Designing a nanobody against a Pseudomonas aeruginosa DUF6482 family protein

The target, a DUF6482 family protein or one domain of it: MNMQDLAGRVQAGHIDALHLVSLEGGIYVLEAQMGGRAYPVEDDLGQPVSLRSVEHARQVLRGLDRVPVSLVS

The starting nanobody, numbered sequentially rather than by an antibody scheme: QVQLVESGGGLVQPGGSLRLSCAASGSLASIKRLGWYRQAPGKQRELVAHISSGGSTNYADSVKGRFTISRDNAKNTVYLQMNSLKPEDTAVYYCNEVRIDIFTGGPVRAEYYKSWGQGTQVTVSS

A model of the two together, with the target as the first chain:
């Protein structure tokens, strides 16, 4: 799903949690937990949203924090 | 996927001690923070102690000074040493991953976790 879809689904109460998944090189990708499944979050070009730090994630995800947002292994 | 199995519960008198074990079926090193929760009958599951992979610990006020969480990476196990047990400590004890919410800085509440083990019963009764 893209960021706009994510925002709409968070507001609708469909999202259980957001997970930051650590990749090699100190980069995180974003996953949305919905209906017991994990969905990759993508930009408008269909590329995975990549986050350089927890601080960057806070900036990008501000306003979506009504659901839990955490690092996962 | 790492599975966690709780053990070491039992019946003990007030003032007694028990040591709970949380054994991982896979590498414990993949879990950044592991914690002990408890659920008394008719109550919500509460986090009582947790430990990071680096050894940093945190305790609920109700158990500070009485409970000690520890981690043995060589044995792939996390322990909860419970001393000076009280009837109020009677509960089923569970271990699970503890995730930290990046906005609040605190543990994600237990209600957001979907998977739990069988737990181990601790009963403190005279």
């Amino acid at each position: 799903m893209n960021m706009q879809d994510l925002a709409g689904r968070v507001q609708a109460g469909h999202i259980d949690a957001l997970h930051l998944v650590s990749l090699e090189g100190g980069i995180y990708v974003l996953e949305a937990q919905m209906g017991g499944r994990a969905y990759p979050v993508e930009d408008d070009l269909g590329q995975p949203v990549s986050l350089r730090s927890v601080e960057h994630a806070r900036q990008v995800l501000r306003g979506l924090d009504r659901v839990p947002v955490s690092l996962v292994s | 996927q790492v599975q966690l199995v709780e053990s070491g519960g039992g019946l003990v008198q007030p003032g007694g001690s028990l040591r709970l074990s949380c054994a991982a079926s896979g590498s414990l090193a993949s879990i950044k923070r592991l914690g002990w929760y408890r659920q008394a009958p008719g109550k919500q599951r509460e986090l009582v102690a947790h430990i990071s992979s680096g050894g940093s610990t945190n305790y609920a006020d109700s158990v500070k000074g009485r409970f000690t969480i520890s981690r043995d990476n060589a044995k792939n196990t996390v322990y909860l040493q419970m001393n000076s047990l009280k009837p109020e400590d009677t509960a089923v004890y569970y271990c699970n991953e503890v995730r930290i919410d990046i906005f609040t800085g605190g543990p994600v509440r237990a209600e957001y976790y979907k998977s739990w083990g069988q737990g181990t019963q601790v009963t403190v009764s005279s």

All structures and binding outcomes here come from computer prediction, not from measurement.

What does K32R+R99Y+V108P do to the starting binder, our first parent? It brings a large predicted loss, so the parent stays. In CDR3, R99 lay against the target's S70 and V108 against its P68, while K32 in CDR1 had no lasting contact. The variant cannot be placed reliably on the target, and the three changes cannot be judged separately.

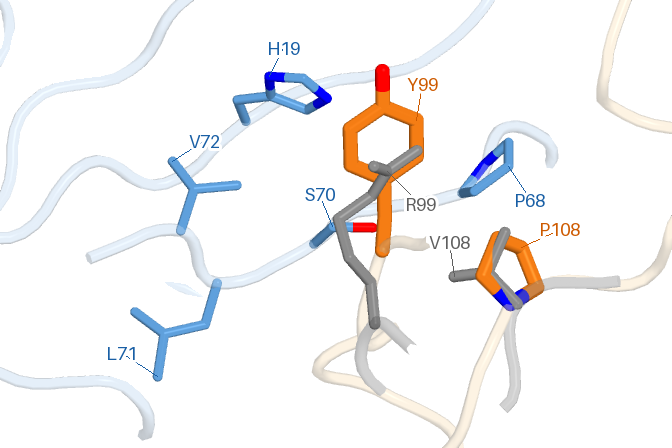
R99Y and V108P near the target's P68, S70 and V72, with old side chains gray, new ones orange and target residues blue. Throughout, dashed lines are the polar contacts of just the one model drawn; the text follows the consensus of the predictions, so the two can differ.

How does K32E+F103W+Y112L fare? It is superior by the score and becomes the parent. F103 rested on the target's R58, L61, R62, D65 and V69. W103 keeps all but R62 and adds a hydrogen bond to the V67 backbone, which suits tryptophan, whose ring carries an NH that phenylalanine lacks. Binder position 112 trades packing on P68 for a backbone hydrogen bond to Q33, and E32 makes no steady contact.

Elsewhere, the binder's R99 moves from S70 to V72, D101 settles against P68 as V108 loses its packing there, and K114 gives up its salt bridge to D16. The tryptophan is a plausible contributor, but the gain belongs to the whole set.

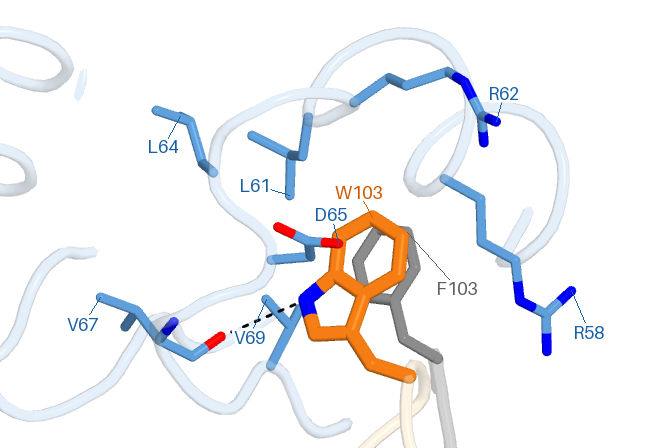
F103W beside the target's R58, L61, D65, V67 and V69.

What follows from S30Q+R99Y+G105D? A large predicted loss, with no dependable binding position. In the parent, S30 only grazes the target's S73, G105 has no steady partner and R99 packs against V72. R99Y is common to this round and the first, though it has had company both times.

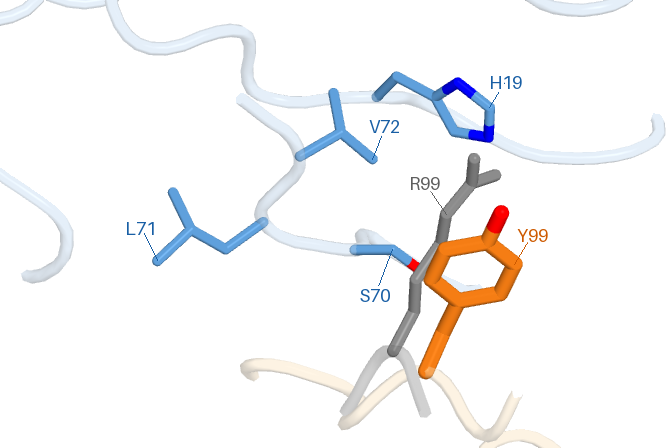
R99Y near the target's H19, S70 and V72.

And if three neighbors in CDR3 change together, as D101S+I102H+W103K? The variant is far inferior by the score. In the parent, D101 hydrogen-bonds to the target's V69 backbone. I102 packs against V54 and R58 on a helix and V69 on a strand, and its backbone hydrogen-bonds to R58 and the V69 backbone. Polar side chains at 102 and 103 probably suit this largely nonpolar patch poorly, but the model finds no convincing complex to inspect.

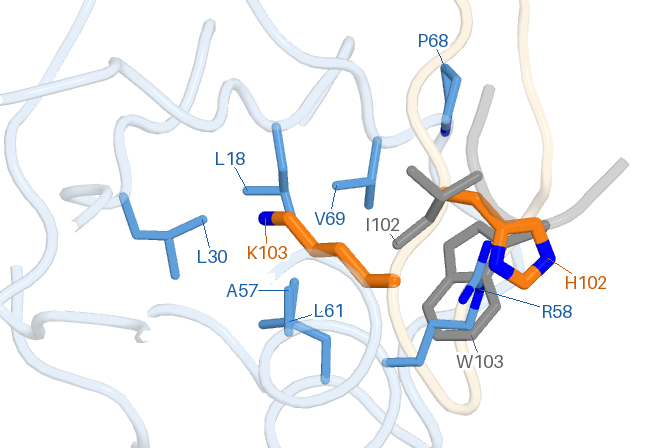
W103K and I102H laid onto the parent's pose, near the target's A57, R58, L61 and V69.

What does R99Y do alone? The predicted loss is large. The parent's arginine lies against the target's V72, and with tyrosine the binder has no well-defined position. A rigid ring may be unable to stand in for the long, flexible, charged side chain. This change could be enough to explain the first and third rounds.

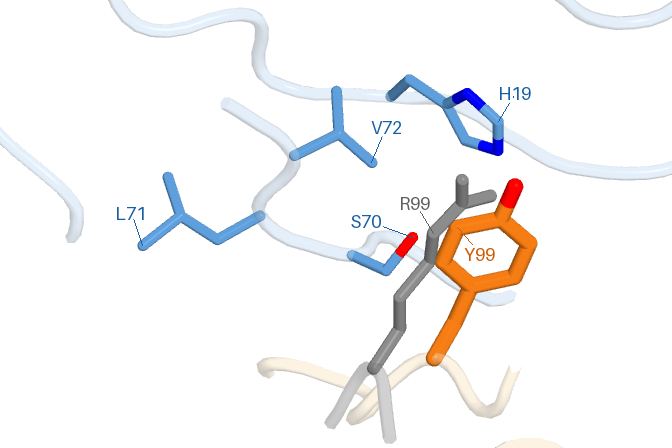
R99Y with the target's H19, S70, L71 and V72.

Where does R99I+W103F+L112I lead? To a large predicted loss and an uncertain placement. The changes remove the arginine from the target's V72 and the ring NH from beside V67, and alter the residue whose backbone meets Q33. The starting binder held its place with F103, which casts some suspicion on R99I without isolating it.

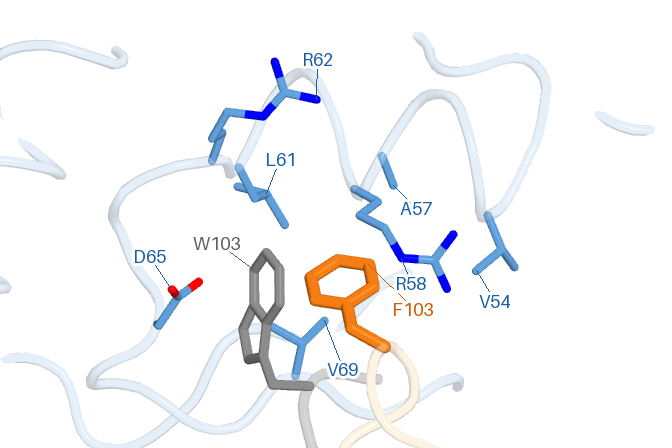
W103F among the target's V54, R58, L61, D65 and V69.

What about D101N+G105D+G106R? This is a predicted gain, and all three changes carry forward. N101, similar in shape to aspartate but neutral, keeps the packing on the target's P68 and the hydrogen bond to the V69 backbone. Neither glycine had a steady contact; now D105 brushes the oppositely charged R58, while R106 still has no partner. The binder's E97 also gains a hydrogen bond to the backbone of S73. Charge pairing or a less floppy loop may help, but no single change can take the credit.

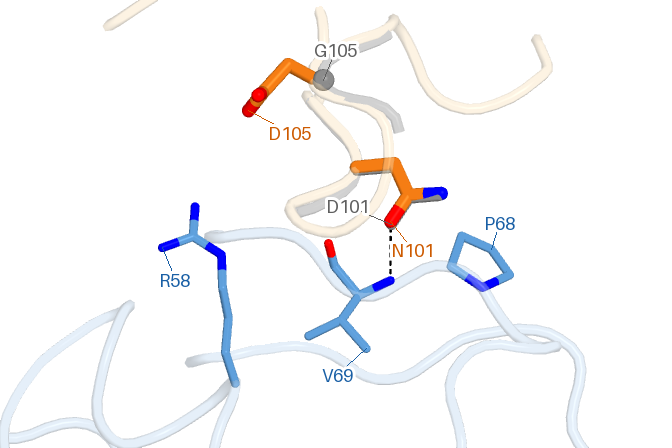
D101N and G105D beside the target's R58, P68 and V69.

How does the new parent take S30T+I100T+N101V? By the score, the result is far inferior, and its position on the target is unresolved. The binder's S30 and I100 made only glancing contacts, with S73 and with V69 and S70 respectively. N101 was more engaged, and valine has no polar side chain to offer the V69 backbone, which may be part of the cost.

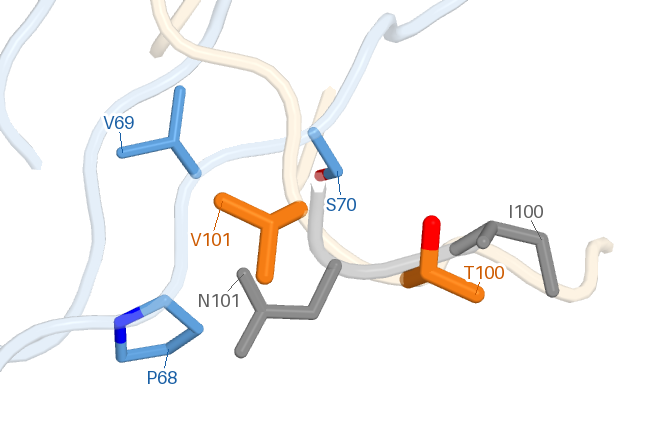
N101V and I100T laid onto the parent's pose, near the target's P68, V69 and S70.

What comes of E97K+N101P+V108K? The model predicts a large loss and settles on no clear complex. E97 hydrogen-bonded to the target's S73, and lysine reverses its charge. Proline removes the amide side chain of N101 beside V69 and constrains the loop. V108 only skimmed P68 and S70, so the first two changes are the likelier causes.

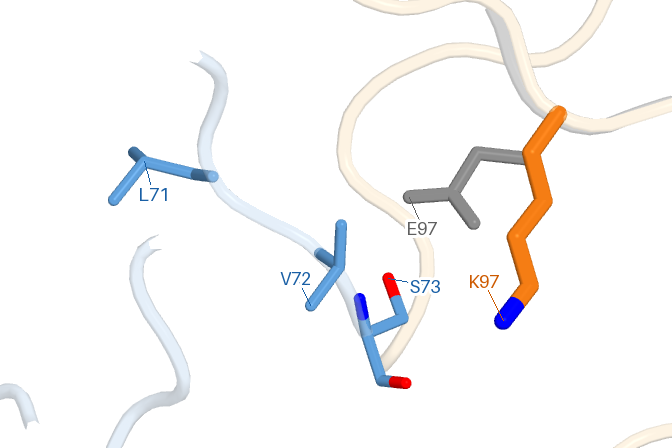
E97K laid onto the parent's pose, near the target's L71, V72 and S73.

What is the effect of S30Q by itself? The score is essentially unchanged, and the parent is kept. Glutamine, like serine, just grazes the target's S73, so this CDR1 position seems to have room for either polar side chain.

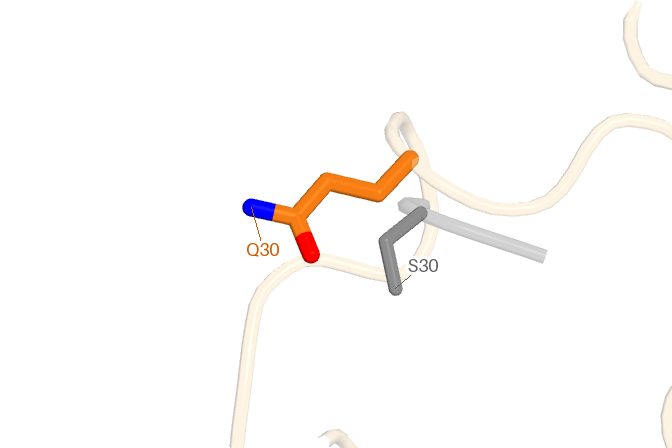
S30Q, with no target residue close enough to be drawn.

How does I100M+I102V+D105N compare? It shows a large predicted loss, without a trustworthy pose. Valine is one carbon smaller than isoleucine and may underfill the space among the target's V54, R58 and V69. However, N105 also removes the negative charge near R58, and M100 replaces a residue lightly touching V69 and S70, so the cause stays open.

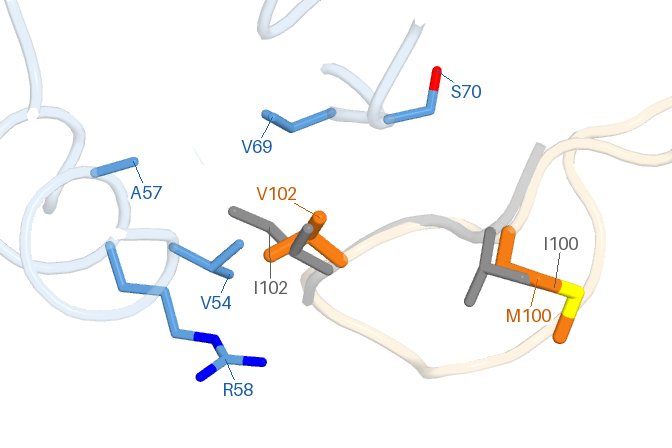
I102V and I100M near the target's V54, R58, V69 and S70.

What happens with W103F+D105G+L112R? It is far inferior by the score, although a complex still forms in the model. F103 shifts toward the target's V54 and A57, keeping R58 and V69 but losing L61, D65 and the hydrogen bond to V67. G105 no longer reaches R58. R112 packs on P68 and hydrogen-bonds to the R66 backbone, in place of the link to Q33.

The rest of CDR3 rearranges too. R99 leaves the target's V72 for H19 and S70, the I100 backbone bonds to S70, and E97 and N101 lose their hydrogen bonds to the S73 and V69 backbones. The new contacts apparently do not make up for the old ones.

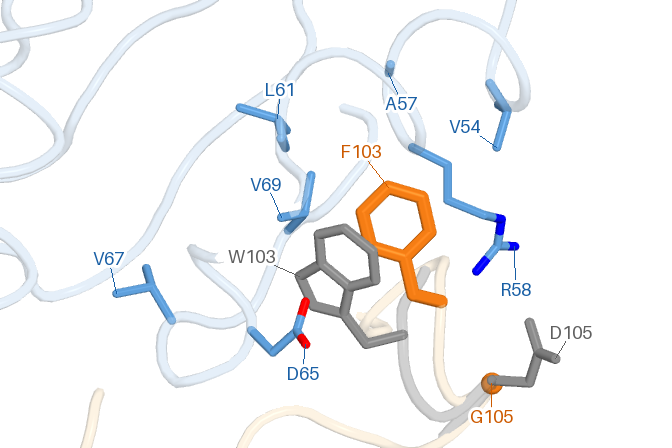
W103F and D105G beside the target's V54, A57, R58 and V69.

What if the changes are I102W+W103K+L112Y? The outcome is a large predicted loss, and the binder's placement is unreliable. Tryptophan may be too bulky for the spot I102 fills between the target's helix and strand, while lysine puts a positive charge near R58 and removes the ring from L61. Tyrosine at 112 was present in the starting binder, making it a weaker suspect.

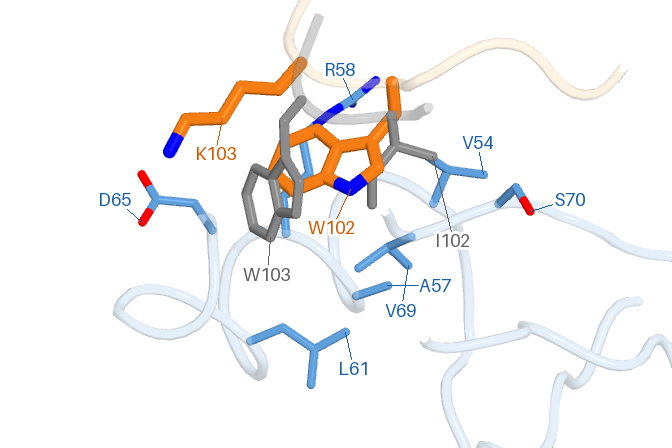
I102W and W103K laid onto the parent's pose, near the target's V54, R58, L61 and V69.

How does I31L+R99A+W103H turn out? It falls far below the parent by the score, with no firm pose. I31 had only a slight touch on the target's S73, but alanine strips away most of the side chain that met V72, and histidine shrinks the ring against L61 and V69. Either could matter.

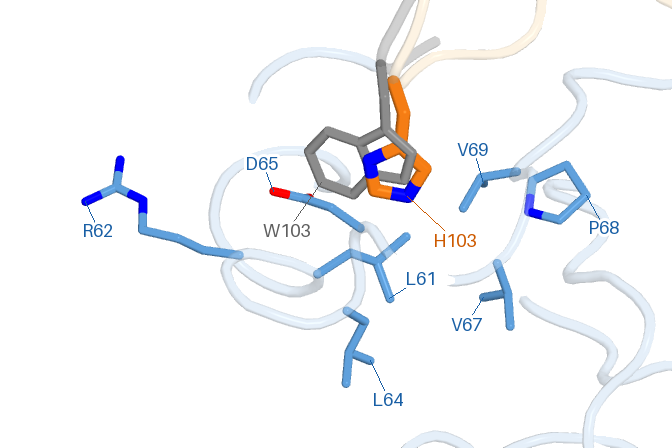
W103H near the target's L61, D65, V67 and V69.

What does W103H do on its own? It gives a large predicted loss, and the model can no longer place the binder with confidence. Histidine can donate a hydrogen bond, as tryptophan did to the target's V67, but is smaller and more polar. Since phenylalanine allowed a defined complex in the starting binder, a broad nonpolar face seems to matter more here than a donor.

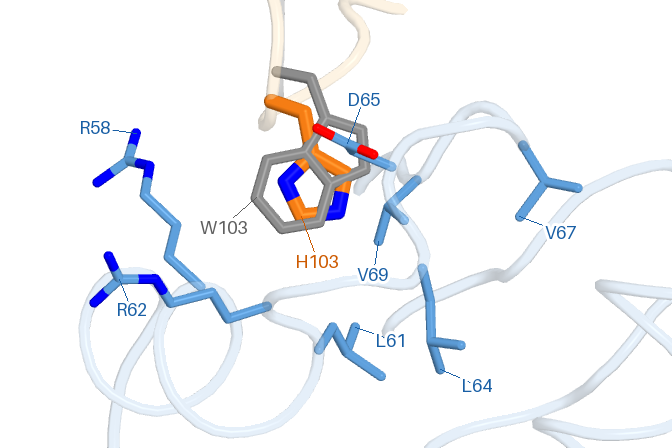
W103H among the target's R58, L61, D65, V67 and V69.

And what of I31S, in CDR1? It yields a predicted gain and is kept. Serine, like isoleucine, makes only faint contact with the target's S73. The differences lie elsewhere: the binder's S27 now packs on S73, K114 hydrogen-bonds to the G36 backbone, and L112 loses its bond to Q33. The smaller residue may let CDR1 settle differently, but its own contacts do not explain the gain.

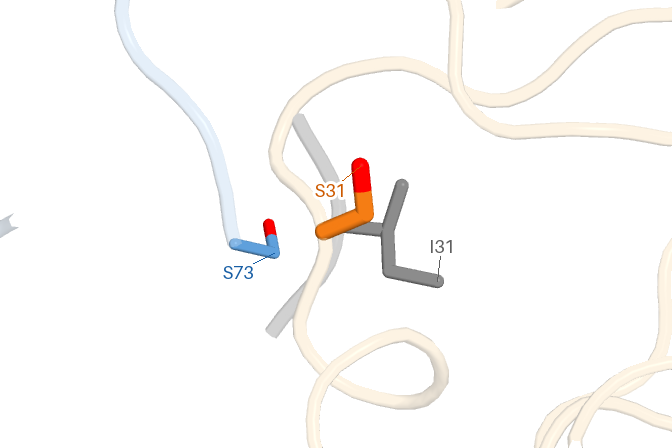
I31S beside the target's S73.

This variant is the best overall, carrying I31S+K32E+D101N+F103W+G105D+G106R+Y112L. It is far superior to the start by the score, and its confidently modelled interface includes a salt bridge from D105 to the target's R58.

Its sequence: QVQLVESGGGLVQPGGSLRLSCAASGSLASSERLGWYRQAPGKQRELVAHISSGGSTNYADSVKGRFTISRDNAKNTVYLQMNSLKPEDTAVYYCNEVRINIWTDRPVRAELYKSWGQGTQVTVSS

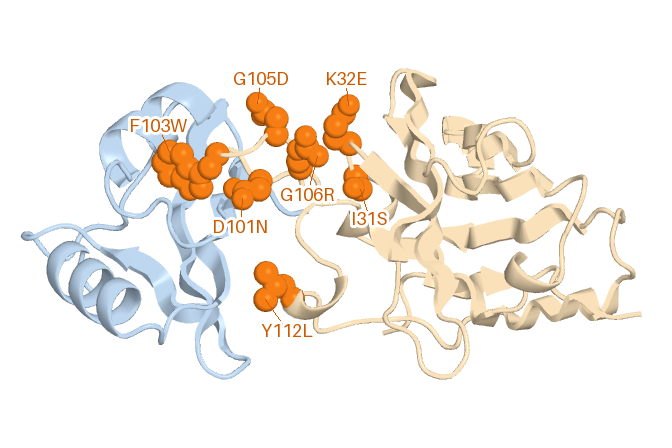
The final complex, with the target pale blue, the binder pale orange and side chains that differ from the start as orange spheres.

The predictions favor a binder whose CDR3 covers the target's helix at V54, R58 and L61 and follows the stretch from V67 to S73. They favor isoleucine at binder position 102 and a large nonpolar ring at 103, with tryptophan also bonding to the V67 backbone. Around this core sit R99 against V72, asparagine or aspartate at 101 beside P68 and V69, E97 at S73, and an acidic residue at 105 facing R58. In CDR1, serine is preferred to isoleucine at 31, and 30 accepts serine or glutamine.

The clearest things to avoid are tyrosine at 99 and histidine at 103, each a large predicted loss alone. Other replacements at 97, 99, 100 and 102, lysine at 103, and serine, valine or proline at 101 appear only in losing combinations, so the predictions against them are less certain.